The target was a DUF2470 domain-containing protein from Actinomycetes, and the sequence used may represent a single domain of it. The binding site lay mainly on a helix near the C-terminus and the loop that follows it, with a smaller patch contributed by an earlier segment.

Target sequence: MNPFTPDVVTAIMRHMNGDHADDCRVICQGLGRQPGATAAAMTGMDAAGMEFEATVDGAPVPVRVPFRATLTERRQVRAEAAWMYRESCALLGVTPRPDAS

The binder was an antibody Fv, with this starting sequence: VH: EVQLQESGPSLVKPSQTLSLTCSVTGDKISRYLQSWIRKFPGNKLEYMGYISILAKTNYHPSLKSRISITRDTSKNQYYLQLNSVTTEDTATYYCASKPPWVWGAGTTVTVSS VL: DIVLTQSPATLSVTPGDSVSLSCRASQSIDDVLHWYQQKSHESPRLLIKYADELESGIPSRFSGSGSGTDFTLSINSVETEDFGMYFCQQAESKPRTFGGGTKLEIK

The predicted pose of the binder on its target:
Amino acid sequence: MNPFTPDVVTAIMRHMNGDHADDCRVICQGLGRQPGATAAAMTGMDAAGMEFEATVDGAPVPVRVPFRATLTERRQVRAEAAWMYRESCALLGVTPRPDAS
Amino acid sequence: EVQLQESGPSLVKPSQTLSLTCSVTGDKISRYLQSWIRKFPGNKLEYMGYISILAKTNYHPSLKSRISITRDTSKNQYYLQLNSVTTEDTATYYCASKPPWVWGAGTTVTVSS
Amino acid sequence: DIVLTQSPATLSVTPGDSVSLSCRASQSIDDVLHWYQQKSHESPRLLIKYADELESGIPSRFSGSGSGTDFTLSINSVETEDFGMYFCQQAESKPRTFGGGTKLEIK
Repeated sequence: MNPFTPDVVTAIMRHMNGDHADDCRVICQGLGRQPGATAAAMTGMDAAGMEFEATVDGAPVPVRVPFRATLTERRQVRAEAAWMYRESCALLGVTPRPDAS
Repeated sequence: EVQLQESGPSLVKPSQTLSLTCSVTGDKISRYLQSWIRKFPGNKLEYMGYISILAKTNYHPSLKSRISITRDTSKNQYYLQLNSVTTEDTATYYCASKPPWVWGAGTTVTVSS
Repeated sequence: DIVLTQSPATLSVTPGDSVSLSCRASQSIDDVLHWYQQKSHESPRLLIKYADELESGIPSRFSGSGSGTDFTLSINSVETEDFGMYFCQQAESKPRTFGGGTKLEIK
């Protein structure tokens, strides 16, 4: 019951884990409720949420962050990931990085 | 759903310490960043500081020598302590959450002899 | 500290008018700018996050725009419930700061 194909999920994971690896850590610390996370990587997603593996005290910890709504399109995932990052920054009291163009 | 209520004295004398409590219902304060903000006469707002979900504090530089923000997660409360007040500290004090996207009702504190 | 200058200080309008409120930052704050409304005897209410993200439950007649140093809050067809104070707030740089406010009042 995942409307996103494996190819789409892989592409999203590649983008998040390549250019946005620090975003994954911030999301896990904030919305993911793992304040001790020192690193994280996206490991999957479905229409309802995004999944990560965080490093906490040197050990892997699975983390799931639900989306605000059921998503069916890739552009919705991009927007929701951006929101998850910014919301997590707000919870941590850190300034979000500016968008790169 | 998250609701905040400030409590504390309405009158404090110069040189004393102002102590306020923010009581939170609807969710655990450990889940959100908690802030104190004040509104001076004339409608000027000042962001006094916060305590993050990591329990790390950040204070406005002009207040840093005399402000303390703390929390008690077992009581679901957080606190403002402002030392050595003057009449310039007269204001309405708000607690806020998420950061300051959800605000309490505010409590007016007058600093006067 | 980043200074946020709001203009005009007071804006007198008739219900049904459309208005724009300005917030100008003393240096770039990217889009980390939030808008609040405060009516008499009420606590502030968040309207817009990150310059243009309308908060859930806020009427669609409110919108925000801008980035860098110049930001605008727009109200299309002002209703009687919209009168009150409007504040912008930046969280790009510490200390976090507010603008001086714009009072929206009935003409």

All structures and binding outcomes reported here were computed by structure prediction, and none was measured experimentally. Residues are numbered sequentially along each chain, not by an antibody convention. Binder residues carry the prefix VH or VL, and unprefixed residues belong to the target.

In the starting model, VH contacted helical residues A90, L91 and L92 and loop residues R33, P35 and G93. VL formed salt bridges with R68, R86 and E87 and hydrogen bonds with R86 and T95. Each trial modified the incumbent, the best design up to that point, and was compared with it.

## Trial 1: VL E92F

With VL E92F, engagement with the target was predicted to be greatly enhanced. The glutamate in CDR-L3 had hydrogen-bonded to T95 through its backbone. Phenylalanine kept that bond and also rested against T95, while VH I53 gained a backbone-to-backbone hydrogen bond with L91. An aromatic ring probably suited this uncharged stretch of loop better than a carboxylate with no salt-bridge partner. The variant became the incumbent.

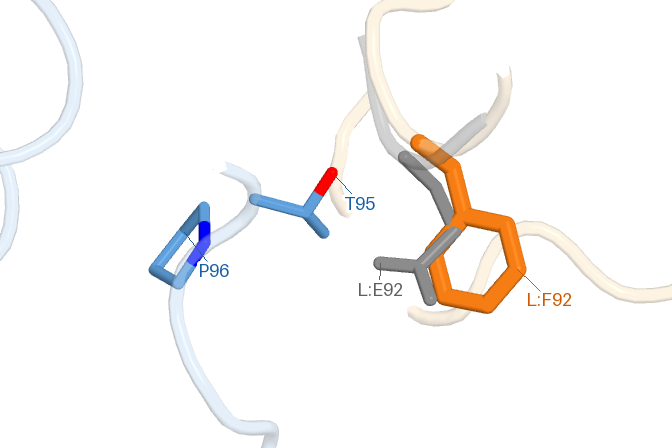
VL E92F beside T95 and P96, with the old side chain in gray, the new one in orange and target residues in blue. These views use one predicted model apiece and draw its polar contacts as dashes; the description keeps to bonds found in a majority of the models.

## Trial 2: VH Y50Q/VL Y50M

The modeled complex suggested that VH Y50Q/VL Y50M loosened binding severely. In the incumbent, VH Y50 in CDR-H2 lay against G93 and hydrogen-bonded to its backbone. VL Y50 in CDR-L2 bonded to the backbone of R86 and contacted both R86 and P96. The variant could not be placed reliably on the target, so its contacts were unknown. Losing the broad, hydrogen-bonding rings was a plausible cause, but the two changes could not be separated. Both were discarded.

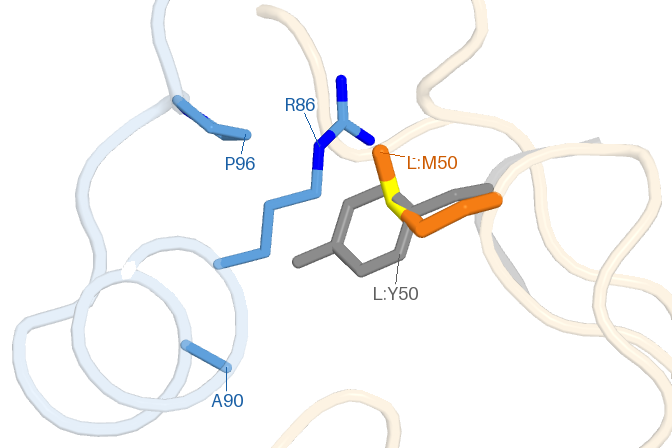
VL Y50M near R86, A90 and P96, with the variant superimposed on the earlier design's pose.

## Trial 3: VH S52N

The VH S52N change seemed to do little to predicted binding. Serine in CDR-H2 had contacted L92, and asparagine kept this contact while adding a hydrogen bond to the L92 backbone. However, the neighboring VH I53 lost its backbone bond with L91. The gain and the loss may have offset each other, and serine was retained.

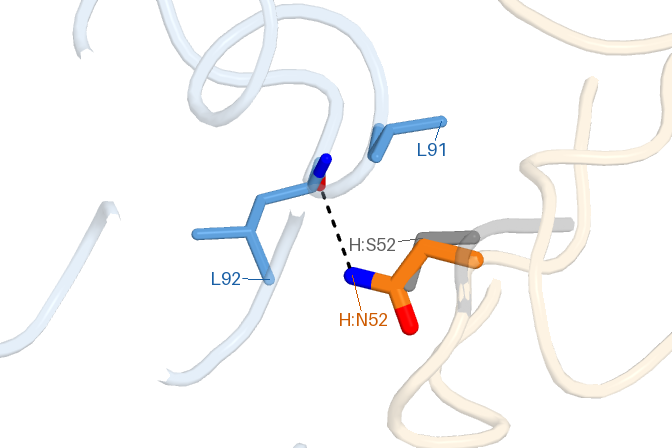
VH S52N alongside L91 and L92.

## Trial 4: VH Y32W/I53Y

Predicted binding fell sharply with VH Y32W/I53Y. VH Y32 in CDR-H1 had only grazed R33 and L91, whereas VH I53 in CDR-H2 had nestled against L91 and L92 and bonded to the L91 backbone. No dependable binding arrangement emerged for the variant. Both replacements added bulk and may have crowded the end of the helix, although neither could be blamed individually. The incumbent was unchanged.

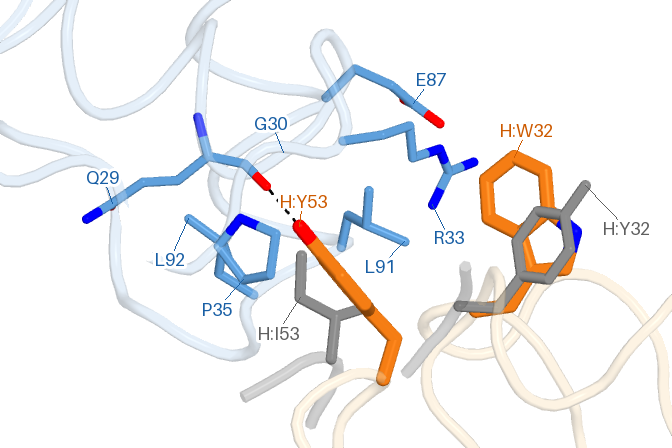
VH Y32W/I53Y with Q29, G30, R33, P35, E87, L91 and L92.

## Trial 5: VH Y50L/VL Y50R

According to the structural model, VH Y50L/VL Y50R greatly decreased binding. As in trial 2, the tyrosines contacting G93 and R86 were both replaced, and the position of the Fv became uncertain. Leucine has no side-chain group that could bond to G93, and arginine would bring a positive charge toward R86. Either could have contributed, and the two trials together suggested that at least one tyrosine was important. Both tyrosines were kept.

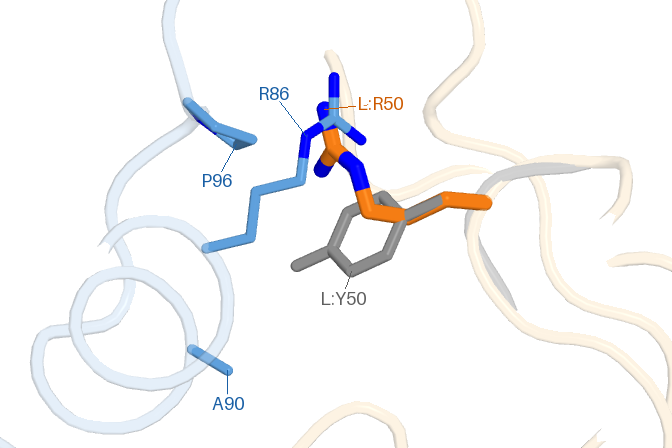
VL Y50R near R86, A90 and P96, shown by overlaying the variant on the earlier design's pose.

## Trial 6: VL D31K

On taking VL D31K, the binder was expected to engage the target far less well. The aspartate in CDR-L1 had formed a salt bridge with R86, whereas lysine made no consistent contact. An unfavorable pairing of like charges between VH R31 and R33 also disappeared, evidently without compensating. The charge reversal probably turned attraction to R86 into repulsion, and it was rejected.

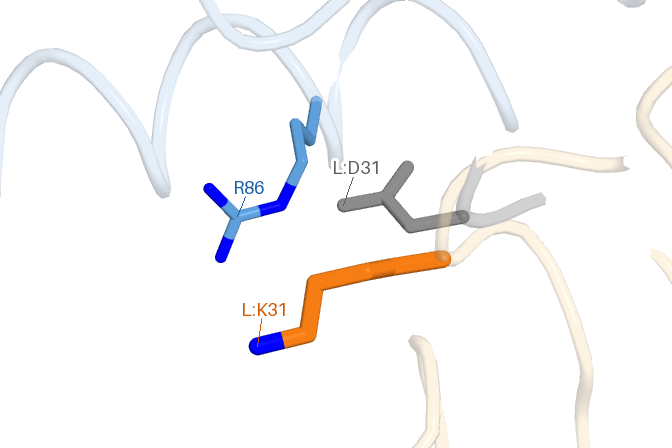
VL D31K next to R86.

## Trial 7: VH K98T

The modeled complex indicated that VH K98T tightened binding. Both lysine and threonine at this CDR-H3 position made only marginal contact with A90 and L91. Elsewhere, VL E53 gained a hydrogen bond to W83. The local contacts did not explain the improvement, although a short, neutral side chain may have been easier to accommodate beside this nonpolar surface than a long, charged one. The change was carried forward.

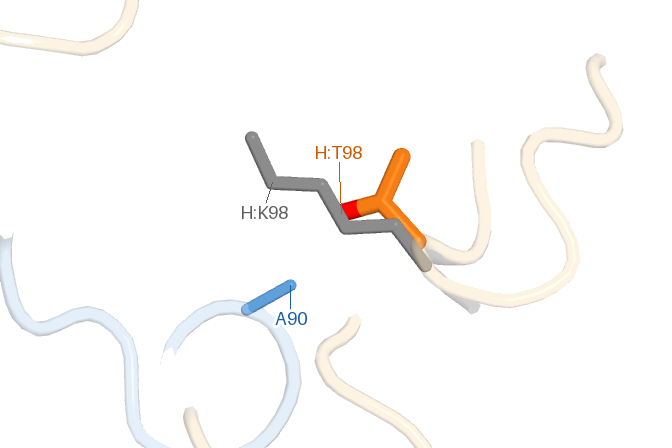
VH K98T in the vicinity of A90.

## Trial 8: VL D30S

The VL D30S change appeared to make little difference to modeled binding. Aspartate and serine both sat at the edge of the interface in CDR-L1, just reaching P98. VL V32 lost its contact with P96 at no evident cost. The negative charge at this position therefore seemed to contribute little, but serine offered no advantage and was not adopted.

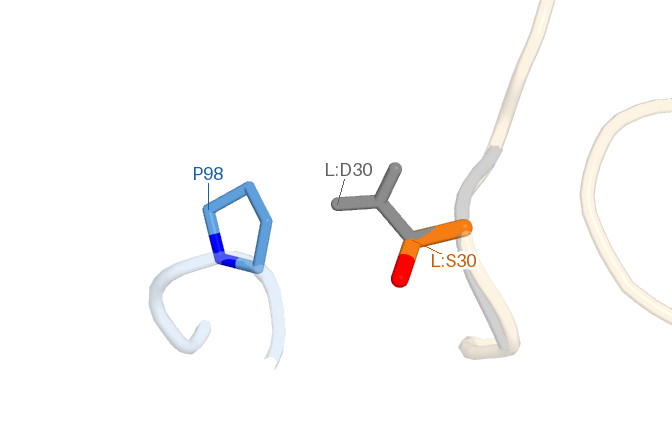
VL D30S near P98.

## Trial 9: VH I53N/VL D30F

Computed binding dropped steeply with VH I53N/VL D30F, and the model found no convincing placement for the Fv. The changes put a polar amide where isoleucine had met L91 and L92, and a large ring at the peripheral position near P98. Loss of the hydrophobic contact was a reasonable suspect. However, tolerance of serine at VL position 30 did not establish tolerance of phenylalanine, so the cause remained unresolved. Neither change was kept.

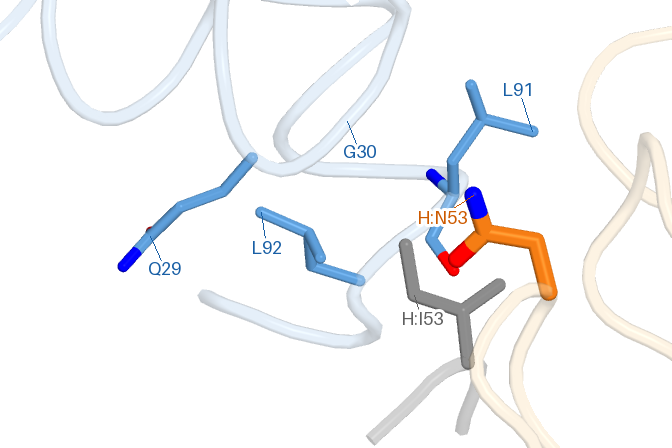
VH I53N with Q29, G30, L91 and L92.

## Trial 10: VL F92L

According to the model, VL F92L decreased binding. Leucine preserved both the backbone hydrogen bond and the close contact with T95, but VL V32 lost contact with P96 and VL E53 lost its bond to W83. Because the P96 contact had also been lost without penalty in trial 8, it was unlikely to be the whole explanation. The larger, flat ring may have supported the local arrangement better than leucine did. Phenylalanine stayed.

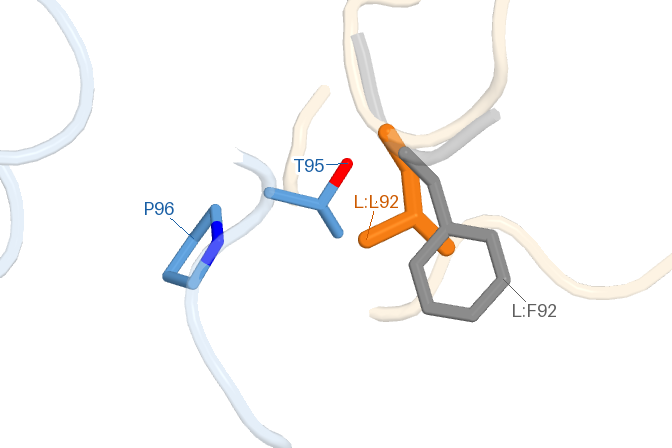
VL F92L beside T95 and P96.

## Trial 11: VH I53L/VL D31G

With VH I53L/VL D31G, engagement was predicted to be badly impaired. Leucine still lay against L91 and L92 but lacked the backbone bond to L91. Glycine gave up the salt bridge with R86 and held no stable contact of its own. A new hydrogen bond between VH W101 and E87 did not make up the difference. Altered side-chain branching in CDR-H2, lost charge or added flexibility in CDR-L1 could each have played a part. The pair was discarded.

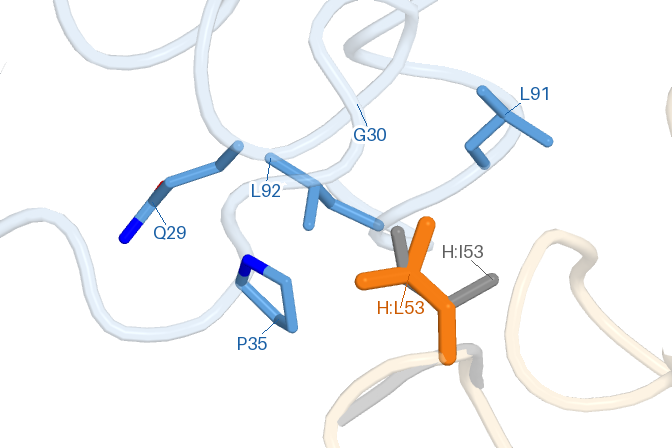
VH I53L with Q29, G30, P35, L91 and L92.

## Trial 12: VL D31Q

The modeled complex suggested that VL D31Q left binding about the same. Glutamine lost the salt bridge with R86 and made no lasting contact, but VL E53 formed its own salt bridge with R86 while releasing W83. The aspartate was thus replaceable in this setting, perhaps because another carboxylate took over. The contrast with lysine in trial 6 suggested that a positive charge here cost more than removal of the negative one. The incumbent kept aspartate.

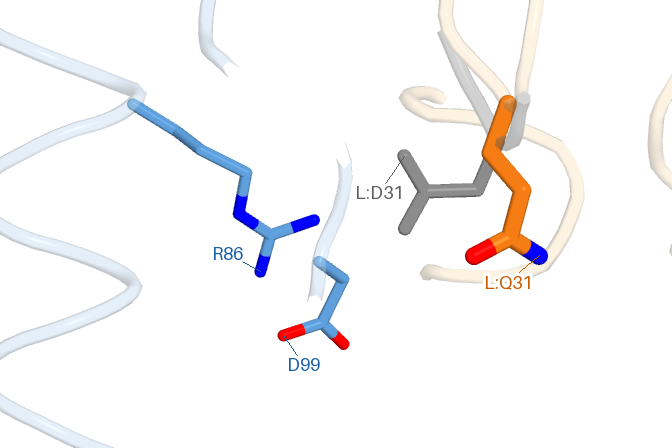
VL D31Q with R86 and D99.

## Trial 13: VL R96W

The VL R96W change seemed to help predicted binding. Arginine in CDR-L3 had only brushed G93, whereas tryptophan lay closely against it. Glycine leaves the backbone exposed, which probably offered a good surface for the flat indole ring. The bond between VL E53 and W83 was lost, indicating that it was not essential. The variant became the incumbent.

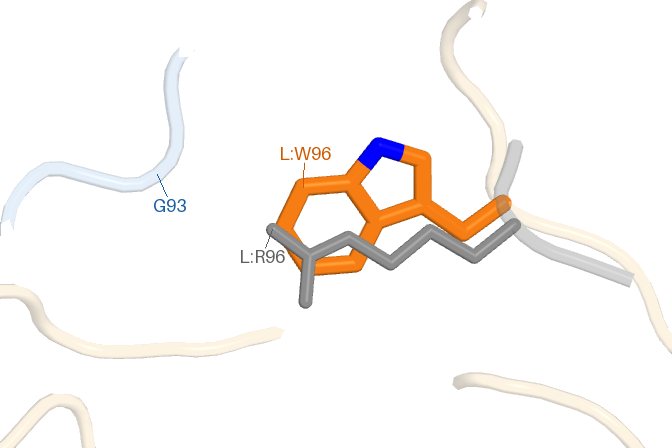
VL R96W next to G93.

## Trial 14: VH L54A/VL V32L

Predicted binding went up with VH L54A/VL V32L. In CDR-H2, alanine largely withdrew from P35 and L92, which leucine had contacted. In CDR-L1, leucine maintained the contact that valine had made with P96, while VL F92 lost its close contact with T95 but kept the backbone bond. These contacts gave no clear reason for the gain. Trimming one side chain and lengthening the other may have let the Fv seat better, but neither was tested alone. Both changes were carried forward.

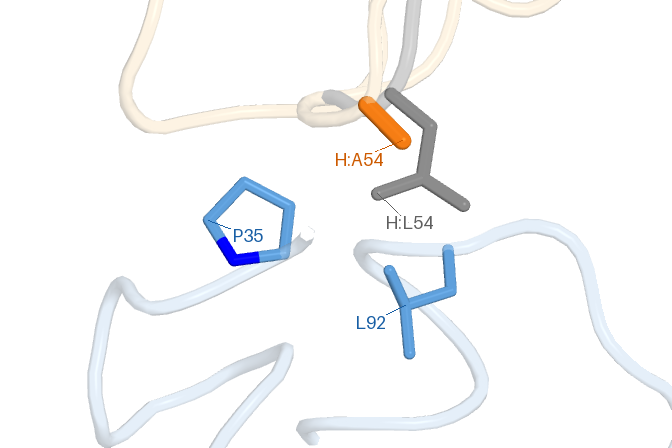
VH L54A near P35 and L92.

## Trial 15: VL Y50G

According to the structural model, VL Y50G greatly decreased binding. The tyrosine had rested against R86, and glycine made no persistent contact in its place. VH P99 and VH W101 in CDR-H3 also lost their contacts with A90, suggesting that the ring helped to hold both chains against the helix. This single change showed that VL Y50 mattered in its own right, consistent with trials 2 and 5. It was rejected.

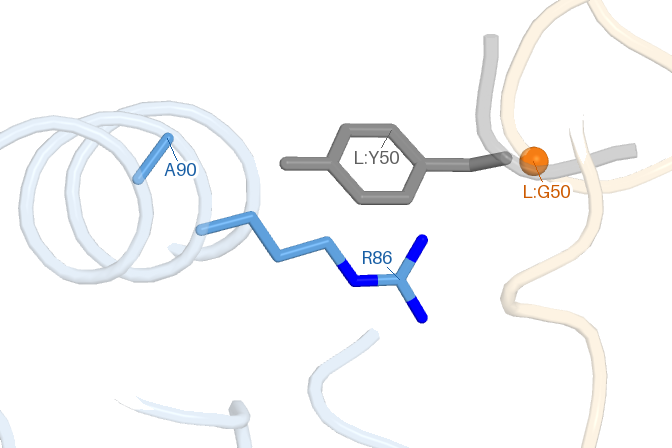
VL Y50G with R86 and A90.

## Final design and site preferences

The best design came from trial 14 and carried VH L54A/K98T and VL V32L/E92F/R96W. It was predicted to bind far better than the starting Fv, and its interface was modeled with confidence.

Final sequence: VH: EVQLQESGPSLVKPSQTLSLTCSVTGDKISRYLQSWIRKFPGNKLEYMGYISIAAKTNYHPSLKSRISITRDTSKNQYYLQLNSVTTEDTATYYCASTPPWVWGAGTTVTVSS VL: DIVLTQSPATLSVTPGDSVSLSCRASQSIDDLLHWYQQKSHESPRLLIKYADELESGIPSRFSGSGSGTDFTLSINSVETEDFGMYFCQQAFSKPWTFGGGTKLEIK

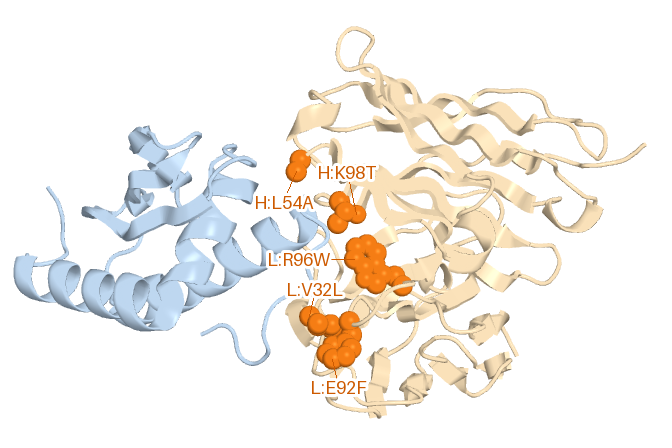
The final complex, with the target in pale blue, the binder in pale orange and side chains that differ from the start as orange spheres.

The predictions favored aromatic side chains along the helix and its following loop: VL Y50 against R86, VL W96 against G93 and VL F92 beside T95, where phenylalanine outperformed both glutamate and leucine. VH Y50 also contacted and hydrogen-bonded to G93, although it was never changed alone. Nonpolar contacts from VH L33, VH I53, VH P99 and VH W101 covered the A90–L92 patch, and VL L32 met P96. Every replacement of VH I53 fared poorly, but always alongside a second change. Threonine was preferred to lysine at VH position 98, and alanine at VH position 54 was favored together with leucine at VL position 32.

The charged part of the helix was matched by VL K49 opposite E87 and by a carboxylate near R86, supplied by VL D31 or, when glutamine replaced it, by VL E53. The predictions argued most clearly against placing a positive charge at VL position 31, stripping the ring from VL Y50, or replacing both position-50 tyrosines with nonaromatic residues.